Engineer: The target is a PaaI family thioesterase from Candidatus Aeolococcaceae.

Target sequence: MSDPIGTTIDEAELDLLAGSEFLRLLGCHFDEAGPTRMTGWLEVGPQHHQPFGLLHGGVLASVVETFASVGAWLAVRDSGRSAVGVANSTDFLRSTSSGRLDVVAAAVFQGRSQQLWDVTITRSTDGRDVARGRVRLQNIDSR

Starting binder: LSFVDLANVVQQLRDEIYDSIREARALGDRVRYFPYYDKERGKNFLAVLRVEKSGKATLTVYEL

Predicted starting complex, target first:
Amino acid sequence: MSDPIGTTIDEAELDLLAGSEFLRLLGCHFDEAGPTRMTGWLEVGPQHHQPFGLLHGGVLASVVETFASVGAWLAVRDSGRSAVGVANSTDFLRSTSSGRLDVVAAAVFQGRSQQLWDVTITRSTDGRDVARGRVRLQNIDSR
Amino acid sequence: LSFVDLANVVQQLRDEIYDSIREARALGDRVRYFPYYDKERGKNFLAVLRVEKSGKATLTVYEL
């Protein structure tokens, strides 16, 4: 047993992790999570589609923001801070309509005031890029 | 418990957890248990929901 005490969260923390309808719609899963690197995936379904049946570009940008934001927060949480996204530039490189997408986020720059993260989203089936994004985040005091 | 494990367990069990919170609030104090096997990672978890008479809910997640 690697955690014999367990981790206790209240309802506000539960809502943060899983309660938002938007985060529920995205359906992101995390595989690795750390202060300089995040990995994970999502399964594309009808809830992600734009009107013509392809994956909505806004979903890709939102996945980019989510992975960068969690990574950035992990980088500063021990110093009593969090991170707020202030810019998101996501390029949509290939169309897709279904299947698993793999996500990798890596810190590019982590200063006292701001962080810059790169995020790449690929298709699990062939490893080709579906999107690439860069997020700038502002470190702020928590509360 | 790592953040990754906590987040994935909570996200996978979300509907069951929220349904149980609503039900327990209607019935008063309740403790509910949610075993969860993460097949991709080969890990067993137990989530324990406690809802107090006040309606306050807390969740504790253990790796088994």

Analyst: All structures and outcomes here are computer predictions, and real binding may differ.

Engineer: Binder V4, in the helix, packs against target F30, D31 and E32. How would you categorise V4T?

Analyst: Affinity-enhancing, by prediction, so it becomes the incumbent. Threonine is valine's size but adds a hydroxyl, and its hydrogen bond to the target's A33 backbone probably explains the gain.

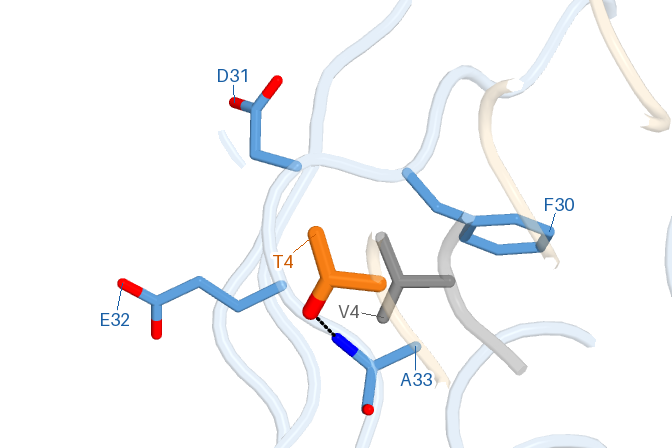
V4T beside target F30, D31, E32 and A33, with the old side chain gray, the new orange and the target blue. Here and below, any dashes link polar atoms that lie close in one sampled model; the text goes by what most predictions agree on, which may be fewer bonds.

Engineer: Helix residue A7 touches target F30. Is A7V better, worse or a tie?

Analyst: Better in the model, and carried forward. Valine reaches target L17, F30 and A33, apparently filling more of a hydrophobic patch.

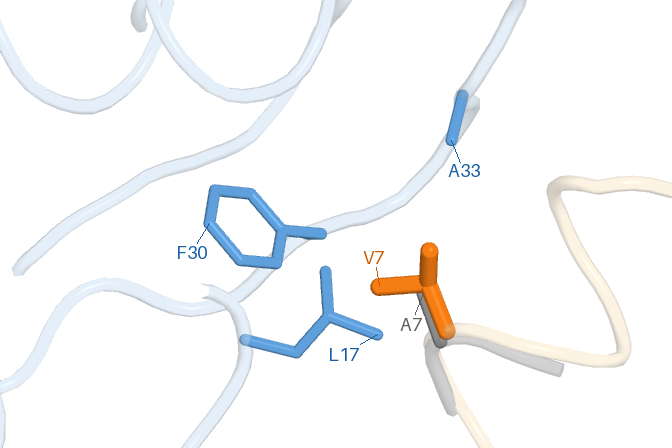
A7V with target L17, F30 and A33.

Engineer: Does V7E improve complementarity with those three residues?

Analyst: No, predicted binding worsens sharply, and no reliable bound arrangement emerges. Burying a charge in that patch is probably too costly.

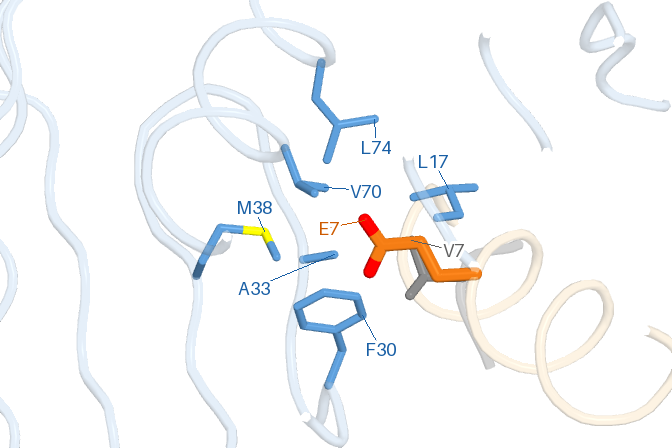
V7E laid onto the earlier pose, near target L17, F30, A33 and L74.

Engineer: Terminal L1 grazes target T7, while strand residue L59 packs against target I9 and pairs with its backbone. Is the binder improved by L1F+L59A?

Analyst: It appears not; predicted binding worsens. F1 rests against T7, and A59 keeps the backbone bond but loses the packing. Either mutation could be responsible.

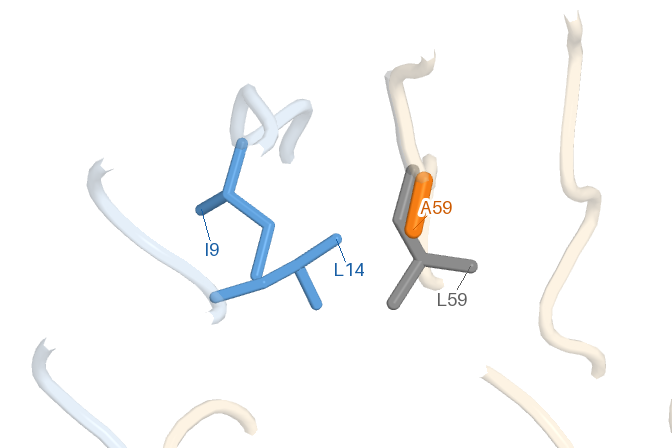
L59A with target I9 and L14.

Engineer: L59Y, at that same contact with I9: keep or toss?

Analyst: Either; predicted binding is about the same, so the incumbent stays. Tyrosine also keeps the backbone bond without the packing, suggesting that leucine's contact with I9 is dispensable.

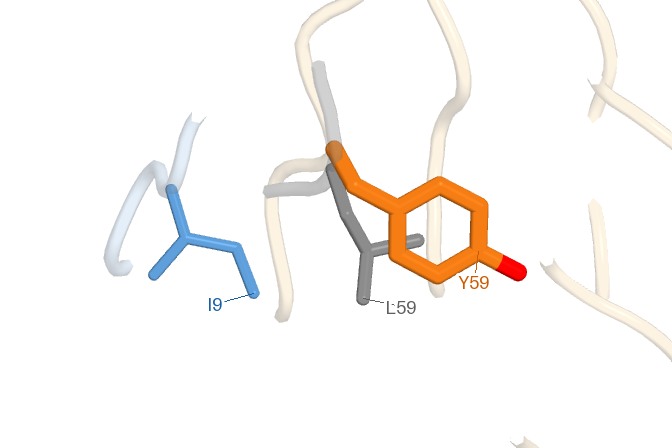
L59Y with target I9.

Engineer: Binder T4 touches target E32 and bonds to the A33 backbone. Is reverting with T4V a gain-of-affinity mutation?

Analyst: No, it reduces predicted affinity. Valine touches target F30 through A33 but cannot make the bond, which supports the hydroxyl's value.

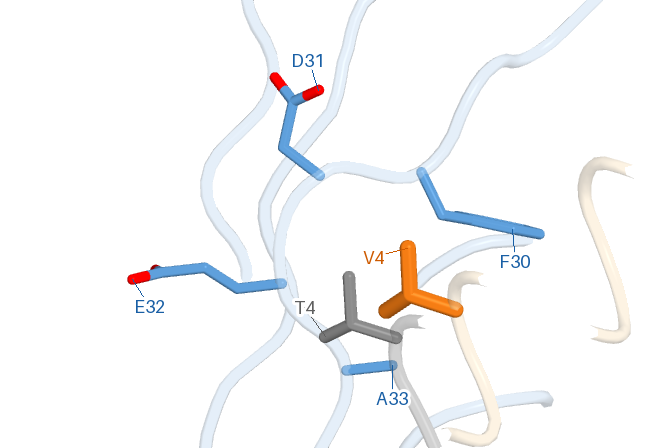
T4V with target F30, D31, E32 and A33.

Engineer: In the helix, L6 touches target T7, and Y18 packs against target L14 and G19 and hydrogen-bonds to D15. How would you categorise L6Q+Y18H?

Analyst: Strongly affinity-reducing in the model, with no trustworthy complex. Both mutations put more polar side chains at packing sites, but their effects cannot be separated.

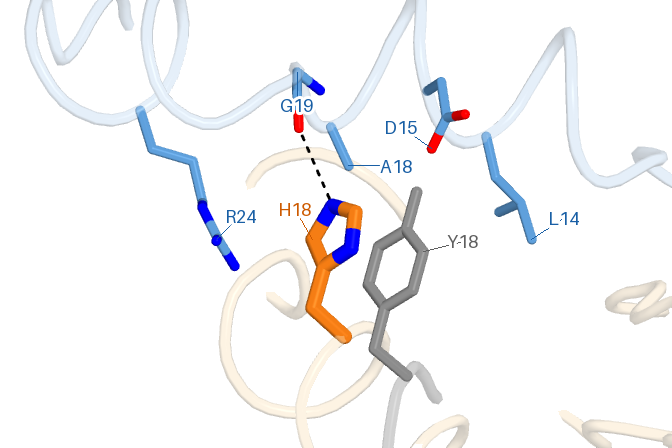
Y18H with target L14, D15, A18, G19 and R24.

Engineer: F3, early in the helix, lies against target P35 and L74. Better, worse or a tie for F3D?

Analyst: Predicted better, making a new incumbent. Aspartate touches target A33, G34 and L74, which hardly explains the gain. Negative charge often stabilises a helix's first turn, and that might contribute.

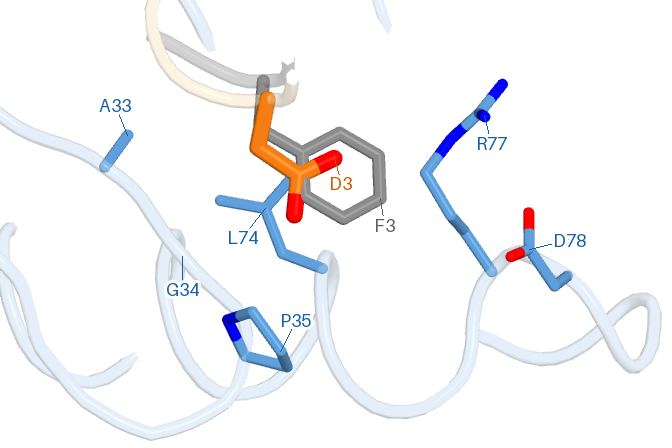
F3D with target A33, G34, P35, L74, R77 and D78.

Engineer: The binder's last residue, L64, brushes target S2. Does L64N improve complementarity?

Analyst: No, predicted binding is essentially unchanged, so leucine stays. N64 forms a backbone hydrogen bond with S2, probably worth little between exposed chain ends.

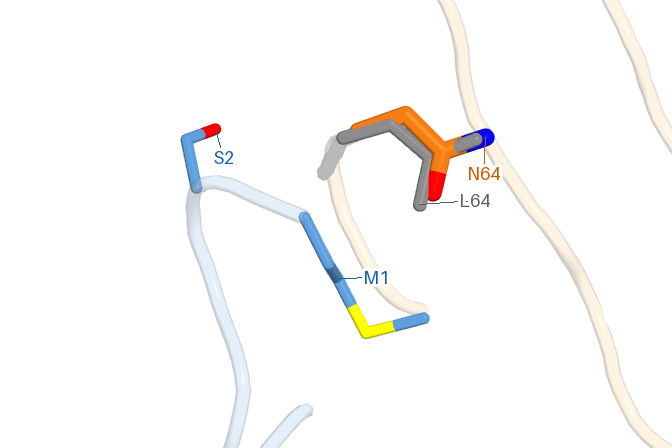
L64N with target M1 and S2.

Engineer: Helix residue Q11 bonds to the target backbone at C28 and F30 and packs against F30. Is the binder improved by Q11M?

Analyst: It appears not; the prediction is about level, and glutamine stays. Methionine contacts target L17, A18 and F30, seemingly offsetting the lost bonds with packing.

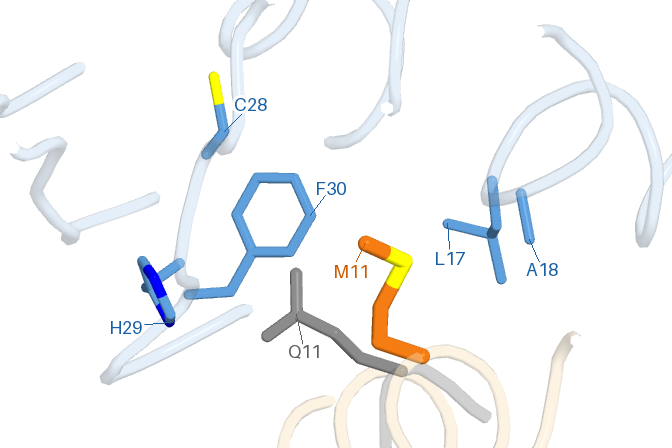
Q11M with target L17, A18, C28, H29 and F30.

Engineer: On the binder's strands, R30 has no lasting target contact, and A57 pairs with the backbone of target E11. R30G+A57V: keep or toss?

Analyst: Keep; predicted binding improves, and both join the incumbent. G30 stays out of contact, while V57 retains the pairing and adds packing against E11. Valine suits strands, though neither mutation can be credited alone.

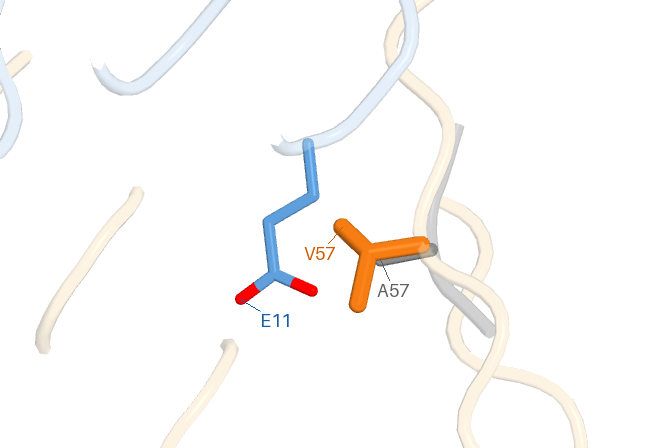
A57V with target E11.

Engineer: In the helix, R14 lies against target A18 and the like-charged R24, and R25 forms a salt bridge with target E11. Is R14Y+R25Y a gain in affinity?

Analyst: No, predicted affinity falls steeply. Y14 packs against A18, G19 and R24 and bonds to the G19 backbone, while Y25 hydrogen-bonds to E11. Losing the salt bridge may outweigh relieving the repulsion, but either tyrosine could be at fault.

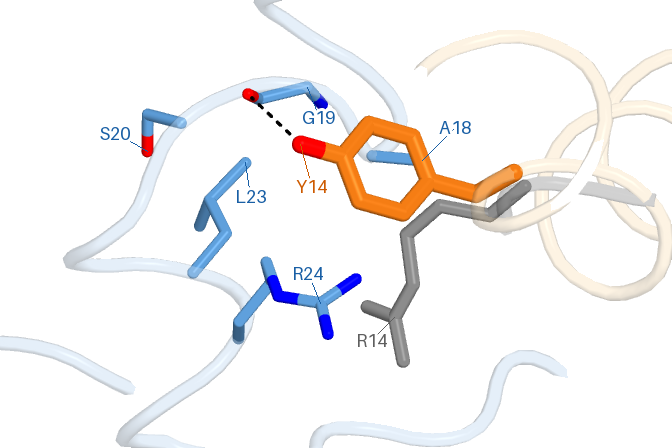
R14Y with target A18, G19, S20, L23 and R24.

Engineer: Strand residue V57 pairs and packs with target E11, and Y62 covers target M1, P4, I5 and G6. How would you categorise V57F+Y62R?

Analyst: Affinity-reducing, by prediction. F57 touches E11 and L14 but loses the backbone bond, and R62 touches only target D3. Both changes plausibly loosen the strand's hold.

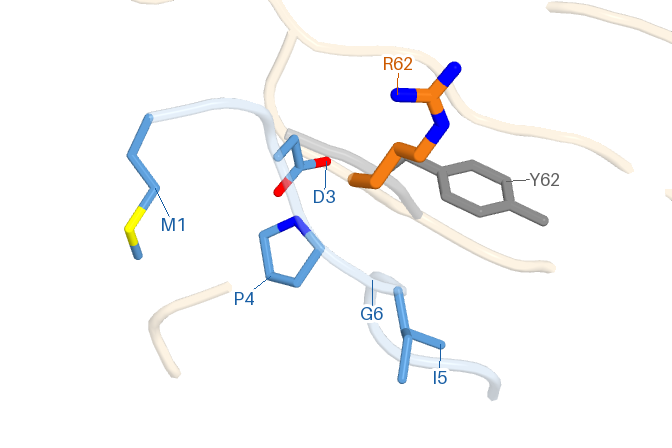
Y62R with target M1, D3, P4, I5 and G6.

Engineer: Helix residue I17 packs against target L14. Is I17K better, worse or a tie?

Analyst: Far worse in the model. Lysine makes no stable contact, and binder D15 loses its salt bridge to target R24. Charge at this hydrophobic site may displace the helix.

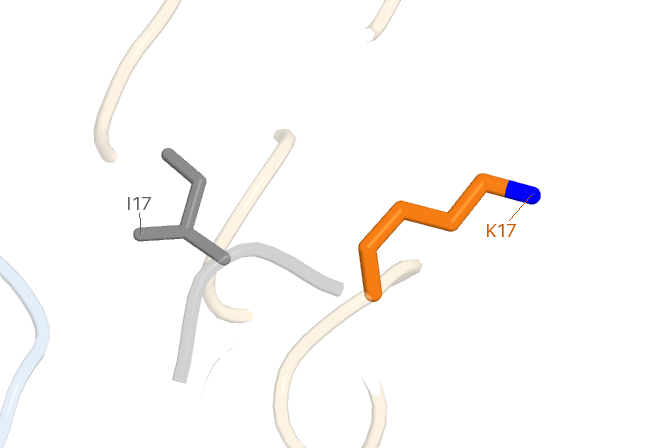
I17K, with the old binder laid onto the new pose and no target residue close enough to draw.

Engineer: Strand residue V61 pairs with the backbone of target T7. Does V61Q improve complementarity?

Analyst: No, predicted binding worsens greatly. That pairing disappears, as do binder E63's backbone bonds to target S2 and D3. Glutamine favors strands less than valine, so the end may peel away.

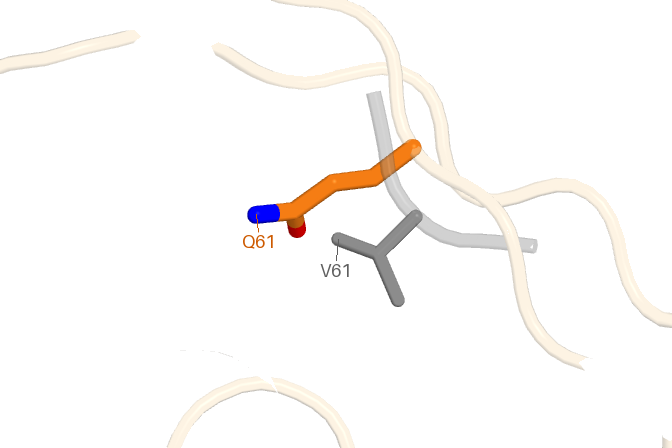
V61Q, with the old binder laid onto the new pose and no target residue close enough to draw.

Engineer: Binder L1 touches target T7, and Q11 still bonds to the target's C28 and F30 backbone. Is the binder improved by L1F+Q11S?

Analyst: It appears not; predicted binding is much worse. F1 keeps the T7 contact, but S11 only skims target L17 and F30. Serine seems too short for glutamine's bonds or methionine's packing, though L1F may share the blame.

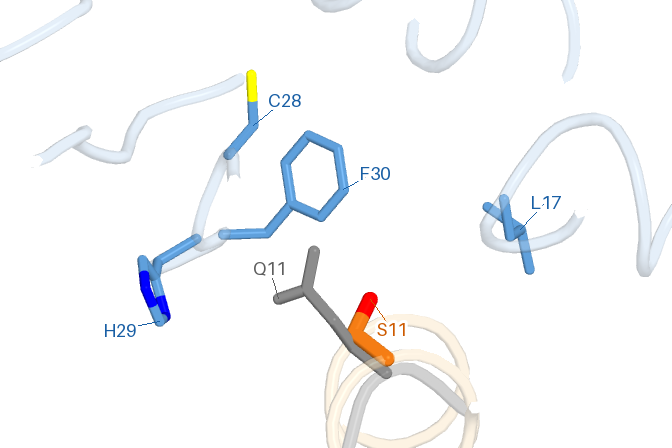
Q11S with target L17, C28, H29 and F30.

Engineer: Which design is best overall?

Analyst: The one carrying F3D+V4T+A7V+R30G+A57V, predicted to bind far better than the start, with a confidently modelled interface.

Final binder: LSDTDLVNVVQQLRDEIYDSIREARALGDGVRYFPYYDKERGKNFLAVLRVEKSGKVTLTVYEL

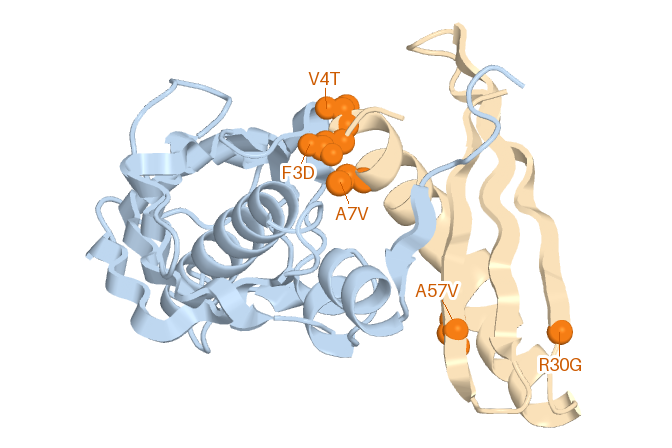
The final complex, target pale blue and binder pale orange, with side chains that differ from the start as orange spheres.

Engineer: What does this target want from a binder?

Analyst: The predictions favor a helix and a strand working together. On the binder's helix, they favor aspartate over phenylalanine at 3, threonine at 4 to bond with the target's A33 backbone, valine at 7 against target L17, F30 and A33, and hydrophobic isoleucine at 17 against target L14. Position 11 accepts a long side chain that either bonds or packs. The best design also retains Y18, and salt bridges from binder D15 and R25 to target R24 and E11, though none is tested alone.

Along the strand, the predictions favor backbone pairing through binder 57, 59, 61 and 63, with valine at 61 and, less certainly, valine at 57 and tyrosine at 62. Positions 59 and 64 tolerate some change. They disfavor charge at 7 or 17, glutamine at 61 and, tentatively, a short side chain at 11.